User: The target is UPF0301 protein MED297_14077 from Reinekea: MNLNHHFLIAMPQMGDPVFSGTLTYLVQHDEQGALGLIVNRPLNLNLEEVFESSELSGYSPRTGSKPVYHGGPVAQEQGFILHPPTEQTWISSLSNEQLVLTTSRDMLEAIAQDEGPERFLFCLGYSGWSPGQLEEELKENAWLTVEANEAIIFQDDEVGKYQHALSDLGIDLATLSGHGGLA

The starting design is a 65-residue minibinder: SKYRYYLEGIKTEKAKKAAKEFMEKADKIDLDDNEEAQELQQEFFKKGIFIFFNADGDMVIHEVQ

Predicted starting complex, target first:
Amino acid sequence: MNLNHHFLIAMPQMGDPVFSGTLTYLVQHDEQGALGLIVNRPLNLNLEEVFESSELSGYSPRTGSKPVYHGGPVAQEQGFILHPPTEQTWISSLSNEQLVLTTSRDMLEAIAQDEGPERFLFCLGYSGWSPGQLEEELKENAWLTVEANEAIIFQDDEVGKYQHALSDLGIDLATLSGHGGLA
Amino acid sequence: SKYRYYLEGIKTEKAKKAAKEFMEKADKIDLDDNEEAQELQQEFFKKGIFIFFNADGDMVIHEVQ
Repeated sequence: MNLNHHFLIAMPQMGDPVFSGTLTYLVQHDEQGALGLIVNRPLNLNLEEVFESSELSGYSPRTGSKPVYHGGPVAQEQGFILHPPTEQTWISSLSNEQLVLTTSRDMLEAIAQDEGPERFLFCLGYSGWSPGQLEEELKENAWLTVEANEAIIFQDDEVGKYQHALSDLGIDLATLSGHGGLA
Repeated sequence: SKYRYYLEGIKTEKAKKAAKEFMEKADKIDLDDNEEAQELQQEFFKKGIFIFFNADGDMVIHEVQ
């Protein structure tokens, strides 16, 4: 089973509030494990705070006001930037043929100068699964899966991300939200 | 070594072996060559480790968990 470039949609009845209402993008999934980013949990901070802590200046107010997302519990002090492929390559990237996960400072510098990808998601931290762990969670119905849609990832409406992913499965959000609030 | 490495969450013997192999290969290449660096990182993800740069520019080696 290979769920590269798929969404994991957390079921709202789980009982783990960390995962309730989350939409996770899987960058890589193979027999050695999985790596993903939560794409619909903005943090209460913007890129200007990241640029300032990284001693970068000269960024536009528009770029500095872009949200930072909670990508997951692993390496929460590290930026993980999800973006479509670009003409240039970056020092530290992981690609699944559809999207690129870049962590190196050259990307952050490019974004600060409006020379980065047109669309990106800046996350702090990532989500990881050990070998067999995701498969076990799927057997236990912790997640729904659907092929990822790039437009869903990069839209500004976080509630809309979860809703659109369910819609791609043919599932009505009202059916799920009858158990409480999502997003 | 040519670079500073942080090994985090490396638990299995397979991951320890992969991390050692990665560090040996990374010391022999110029990581400012973005294509070569990306190829190496992708190769080693298939061996169960995720490599990335931290905020200080040091290399972090995680066992995929």

Where do they meet?

Expert: The binder's second helix lies along target residues Thr89 to Leu94. Its second strand meets target Leu35, Phe80 and Thr103, and its C-terminal end reaches target Tyr126 and Trp129. All structures and outcomes here are predictions, untested by experiment.

User: Compare each variant with the incumbent, the best design so far. Suppose K46Q is introduced. What happens to binding?

Expert: Binder Lys46, in the second helix, only grazes target Asp30 and Gln32. Predicted binding changes little, so the incumbent stays. Glutamine is just as peripheral, suggesting the positive charge contributes little.

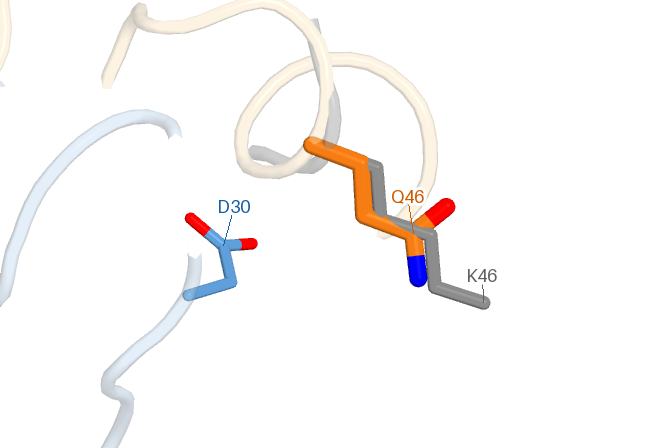
K46Q beside target Asp30, with the old side chain gray, the new one orange and target residues blue. These views use one predicted model apiece and draw its polar contacts as dashes; the text follows the consensus of the predictions, so the two can differ.

User: Is the interaction likely to be reinforced by Q65Y?

Expert: The binder's terminal Gln65 hydrogen-bonds to target Trp129, backbone to backbone. The substitution is predicted to undermine binding. No reliable pose emerges, and since tyrosine could make the same backbone bond, that contact doesn't explain the loss.

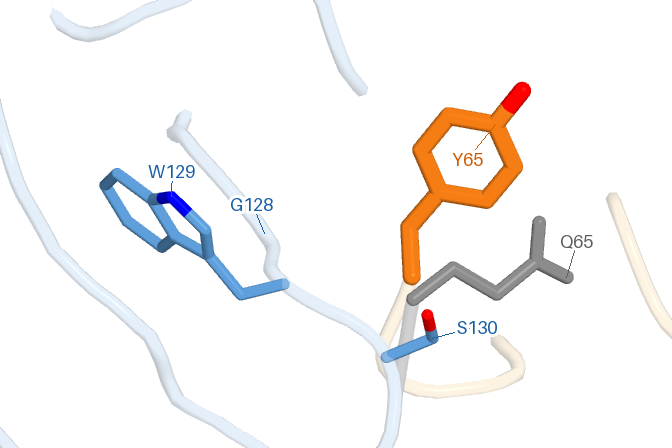
Q65Y near target Gly128, Trp129 and Ser130.

User: Explain what Q65F does.

Expert: It replaces the same glutamine, paired with target Trp129, and greatly impairs predicted binding. The binder's placement is again uncertain. Both results suggest this terminus suits a flexible polar side chain better than an aromatic ring.

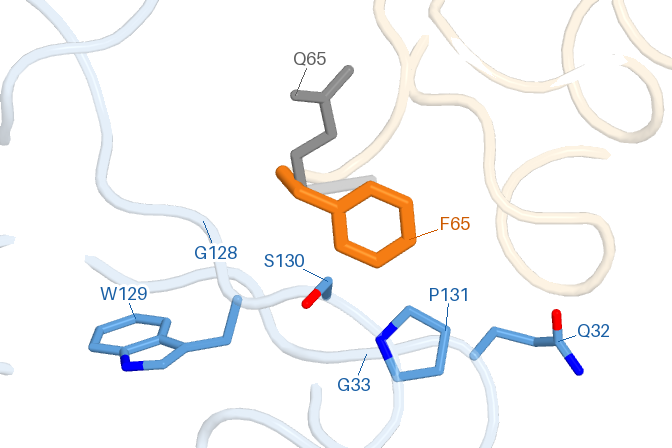
Q65F with target Gln32, Trp129 and Ser130.

User: Suppose the binder carries H62V. What happens?

Expert: Binder His62, in the third strand, rests against target Tyr126 and hydrogen-bonds to it. Binding is expected to weaken sharply, with no dependable pose. Valine can supply neither the ring nor the side-chain hydrogen bond, which probably accounts for this.

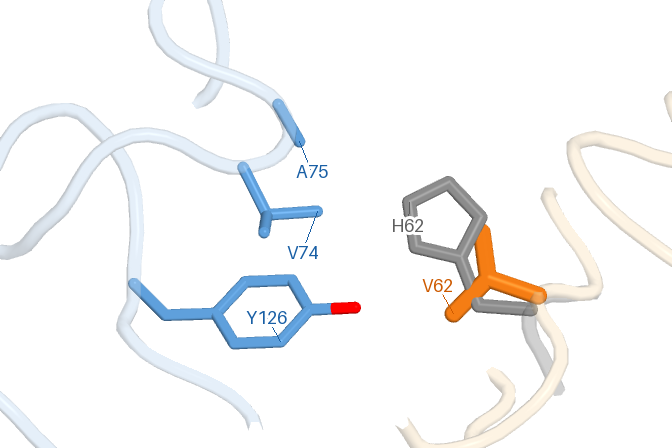
H62V with target Val74, Ala75 and Tyr126.

User: Is F45K likely to reinforce the interaction?

Expert: Binder Phe45, in the second helix, nestles against target Gln28, Leu35 and Leu94. The modelled interaction is severely undermined. No convincing arrangement remains, plausibly because lysine brings a charge to leucines that a nonpolar ring covers well.

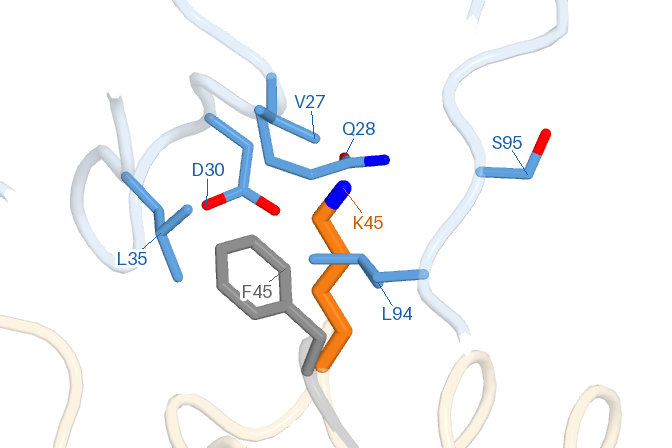
F45K laid onto the earlier design's pose, with target Gln28, Leu35 and Leu94.

User: What does Y6R do to binding?

Expert: Binder Tyr6, in the first strand, has no lasting contact with the target. The substitution impairs predicted binding and leaves the pose unsettled. Contacts offer no explanation, though tyrosine may support the binder's own fold.

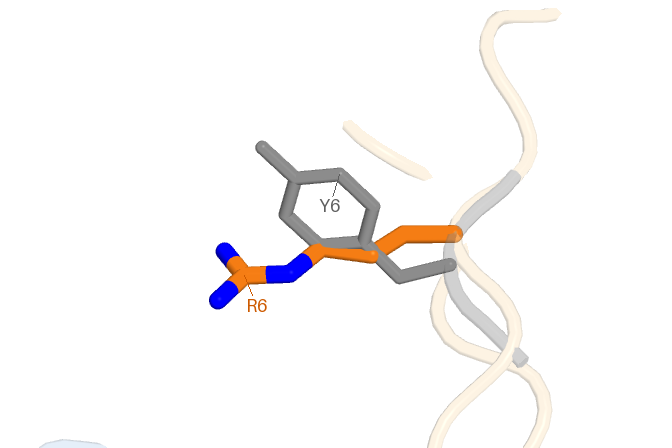
Y6R, with no target residue close enough to draw.

User: What would happen with D32L?

Expert: Binder Asp32, in the loop before the second helix, just brushes target Ile91. Binding is predicted to weaken. There is no trustworthy pose to show why; perhaps aspartate suits an exposed loop better than a greasy side chain does.

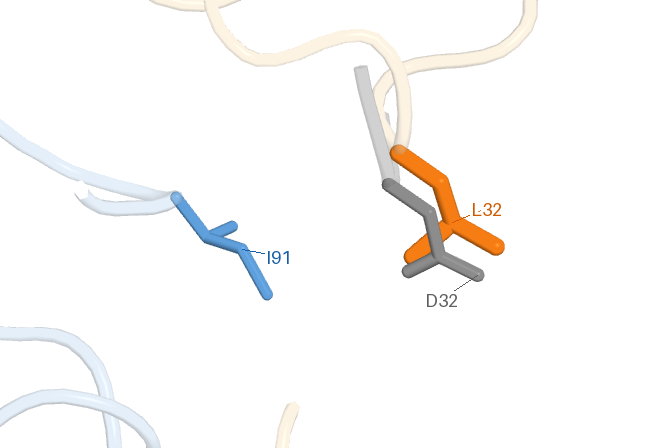
D32L near target Ile91.

User: Would K46Y strengthen the interaction?

Expert: Binder Lys46 sits at the fringe of target Asp30 and Gln32. Computed binding is much weaker, and the binder finds no clear placement. Since glutamine is tolerated here, the bulky ring is a likelier cause than the lost charge.

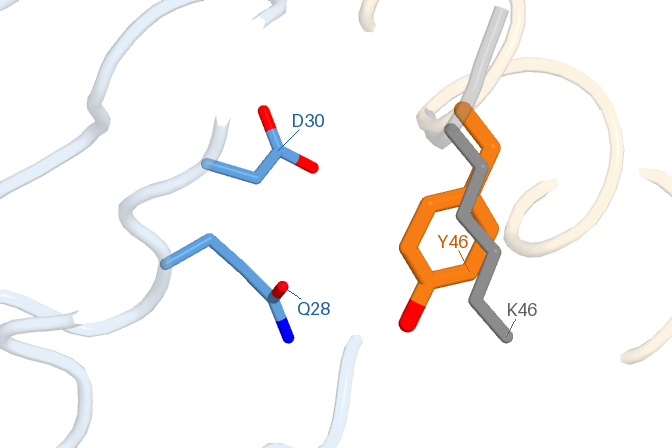
K46Y near target Gln28 and Asp30.

User: Explain the effect of N34P.

Expert: Binder Asn34, early in the second helix, touches target Thr89, Trp90 and Ile91 and hydrogen-bonds to the Thr89 backbone. The substitution impairs modelled binding. Proline keeps the packing but cannot donate that bond, and binder Phe53 loses its backbone bond to target Gln78. Either loss could contribute.

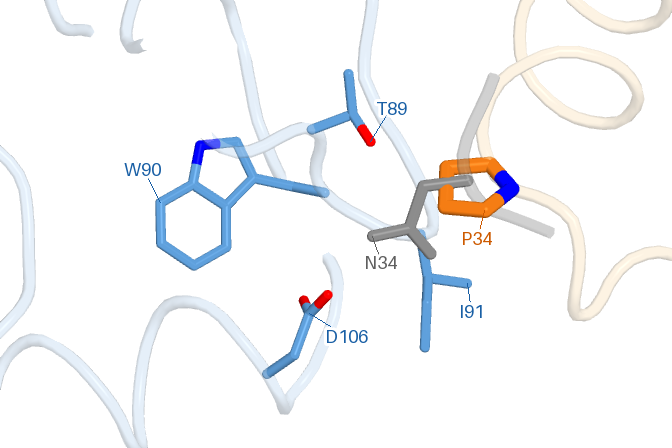
N34P against target Thr89, Trp90 and Ile91.

User: Suppose F50Q is introduced. What follows?

Expert: Binder Phe50, in the second strand, presses against target Leu35, Phe80 and Tyr126. Predicted binding falls steeply, without a credible pose. A polar amide is presumably a poor partner for this hydrophobic patch.

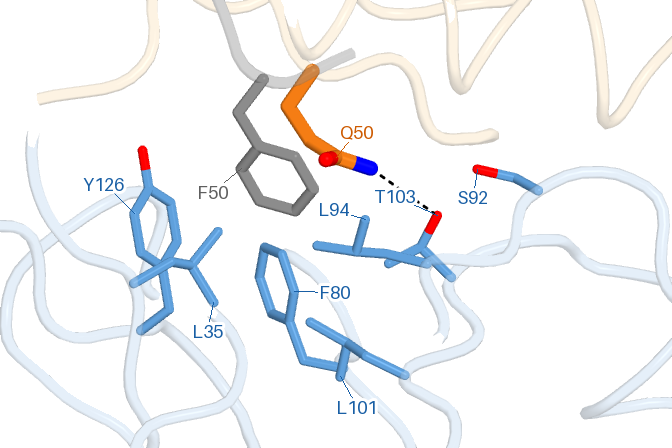
F50Q among target Leu35, Phe80 and Tyr126.

User: Is the interaction likely to be reinforced by Q38N?

Expert: Binder Gln38, in the second helix, hydrogen-bonds to the backbone of target Trp90 and touches Ser93. The prediction is stronger binding, and this variant becomes the incumbent. Asparagine still touches target Ser93 but bonds to the Ile91 backbone. Binder Asn34 gains a bond to target Thr89, and the backbone of binder Phe53 switches from target Gln78 to Ser92. The shorter side chain may let the helix settle more comfortably.

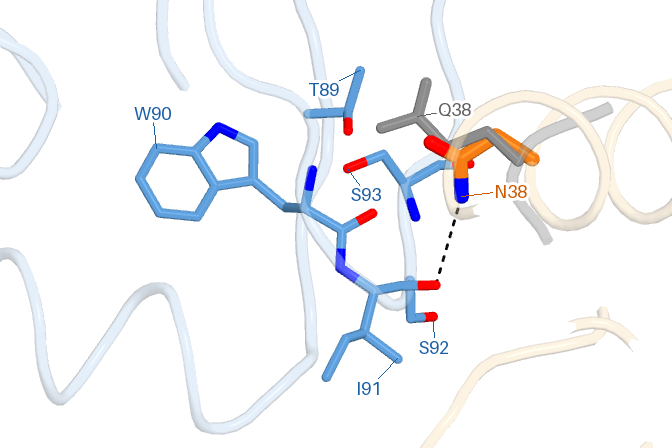
Q38N alongside target Trp90, Ile91, Ser92 and Ser93.

User: What does Y6R do on this incumbent?

Expert: Binder Tyr6 still lacks a consistent target partner. The substitution again impairs predicted binding. Arginine finds no partner either, while binder Val64 loses contact with target Gly33, which suggests an indirect effect through the binder's sheet.

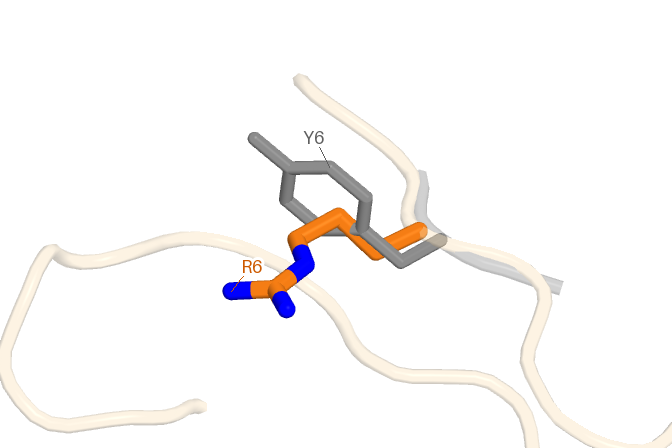
Y6R, with no target residue near enough to show.

User: Suppose the substitution is N34L. What happens?

Expert: Binder Asn34 now hydrogen-bonds to both backbone and side chain of target Thr89, and also touches Trp90 and Ile91. Binding is expected to weaken greatly. Leucine keeps the packing but loses those bonds, although binder Asn38 gains one to target Ser93 and binder Phe53 to target Gln78. As with proline, packing alone seems insufficient here.

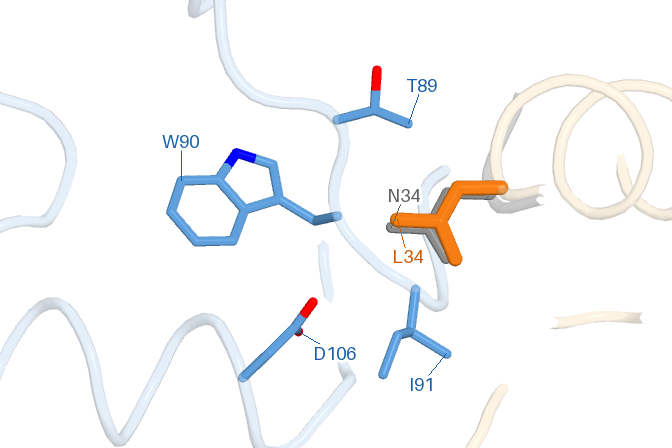
N34L against target Thr89, Trp90 and Ile91.

User: Is A55M likely to reinforce binding?

Expert: Binder Ala55, in the loop after the second strand, scarcely reaches target Gln78 and Arg105. Predicted binding is greatly reinforced, and A55M joins Q38N in the incumbent. Methionine contacts target Gly79, Ile81, Thr103, Arg105, Leu108 and Phe122, and its backbone hydrogen-bonds to that of Thr103. The long, flexible side chain probably fills a largely nonpolar recess beyond alanine's reach.

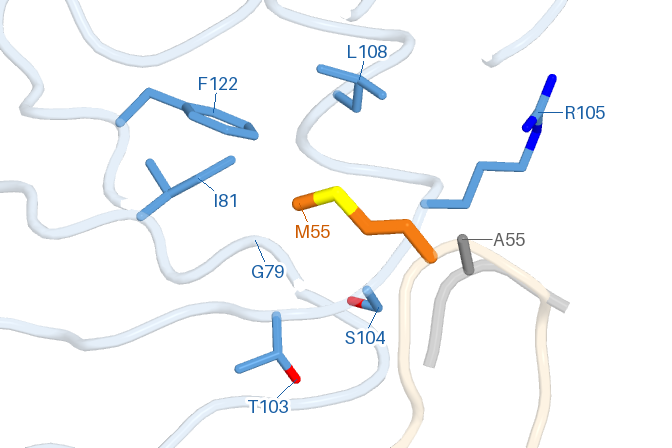
A55M among target Ile81, Thr103, Arg105, Leu108 and Phe122.

User: Explain what F50W does.

Expert: Binder Phe50 sits against target Leu35, Phe80 and Tyr126. The substitution impairs computed binding. Tryptophan additionally reaches target Leu94, Leu101 and Thr103, but the pose shifts. Hydrogen bonds form to target Asp106 and Ser93, while binder Lys14 loses its bond to target Gln32 and binder Asn34 loses one to target Thr89. The larger ring apparently fits only by disturbing the rest of the interface.

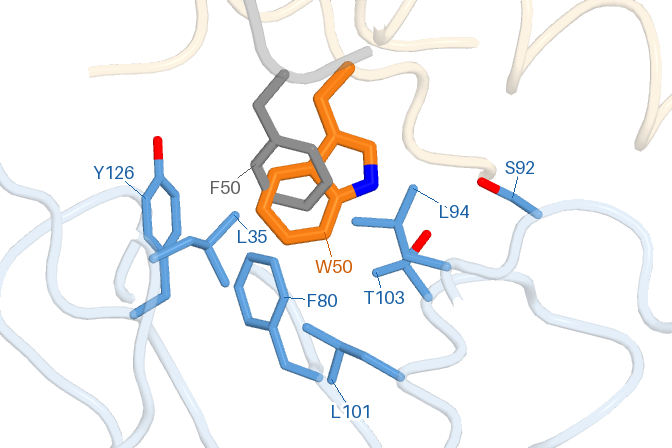
F50W among target Leu35, Phe80, Leu94, Leu101 and Tyr126.

User: What would happen with Q41F?

Expert: Binder Gln41, in the second helix, hydrogen-bonds to target Ser92. Binding is predicted to improve, so the substitution is carried forward. Phenylalanine lies across target Ile91, Ser92 and Ser93. Binder Ala37 and Asn38 gain contact with target Ile91, and Asn38 trades its bond to that residue's backbone for one to the Ser92 backbone. Binder Glu8 also no longer sits near the like-charged target Glu77. Broader packing and less repulsion may outweigh the lost hydrogen bonds, including one from binder Asn34 to target Thr89.

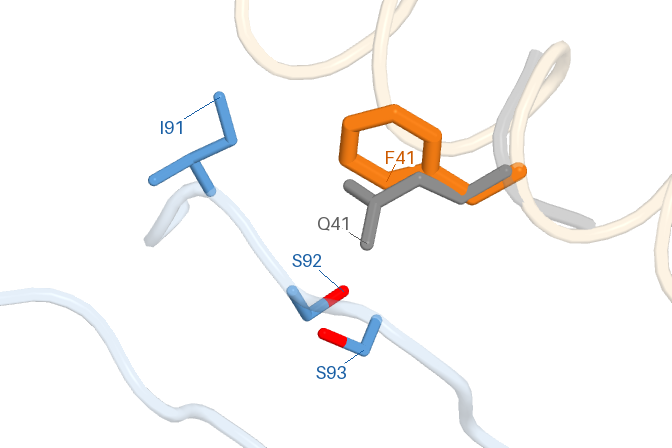
Q41F beside target Ile91, Ser92 and Ser93.

User: Would V64G reinforce the interaction?

Expert: Binder Val64, in the C-terminal tail, leans on target Gly33. The modelled interaction is heavily undermined, with no well-defined pose. Glycine removes the side chain and frees the backbone, which may loosen the tail.

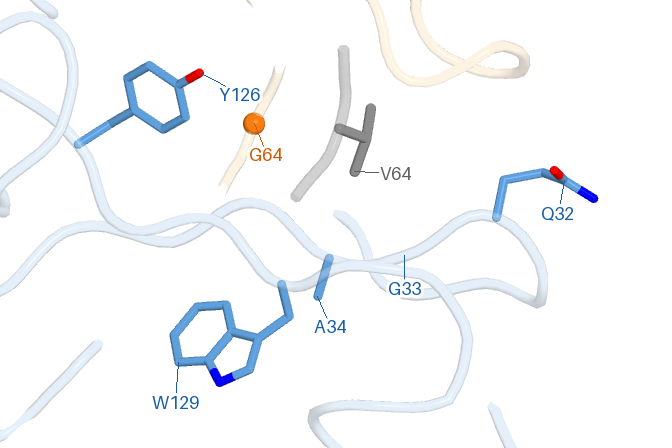
V64G near target Gly33, Tyr126 and Trp129.

User: Explain what N38S does to binding.

Expert: Binder Asn38 now hydrogen-bonds to the backbones of target Trp90 and Ser92 and to the Ser92 side chain, while touching Ile91 and Ser92. Predicted binding is essentially unchanged, so the incumbent stays. Serine keeps the bonds but not the packing, and binder Phe41 loses contact with target Ser92. New contacts elsewhere, including a bond from binder Gln42 to target Gln28, may compensate.

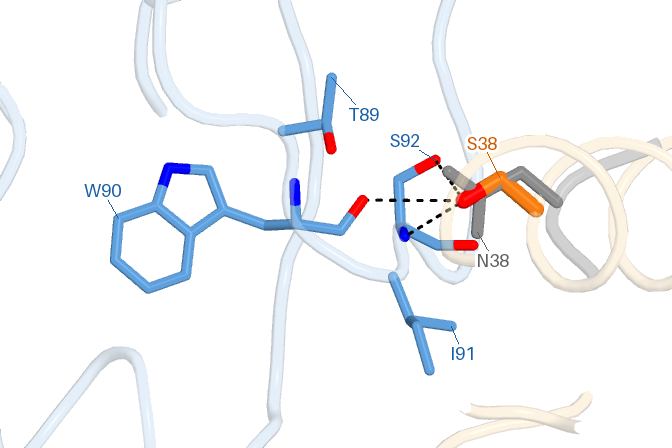
N38S alongside target Trp90, Ile91 and Ser92.

User: Which design comes out best?

Expert: The variant combining Q38N, Q41F and A55M, predicted to bind far better than the start: SKYRYYLEGIKTEKAKKAAKEFMEKADKIDLDDNEEANELFQEFFKKGIFIFFNMDGDMVIHEVQ

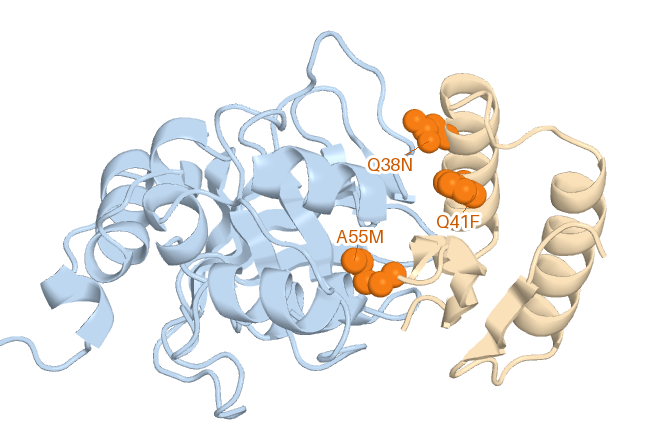
The final complex, with the target pale blue, the binder pale orange and side chains that differ from the start as orange spheres.

User: What does this target want from a binder?

Expert: The predictions favor hydrophobic packing bordered by hydrogen bonds. Binder Phe45 and Phe50 cover the patch around target Leu35 and Leu94, binder Phe41 lies over target Ile91 to Ser93, and binder Met55 reaches target Arg105 and Leu108. Along target Thr89 to Ser92, they favor asparagine at binder position 34 and a short polar residue, asparagine or serine, at 38. They also favor keeping binder His62 against target Tyr126 and binder Val64 against target Gly33.

In the binder, they disfavor lysine at 45, a polar or oversized side chain at 50, nonpolar replacements at 34, and aromatic rings at 46 or 65. Binder Tyr6 and Asp32 also fare better than the replacements tried, so little contact with the target does not make a position free to change.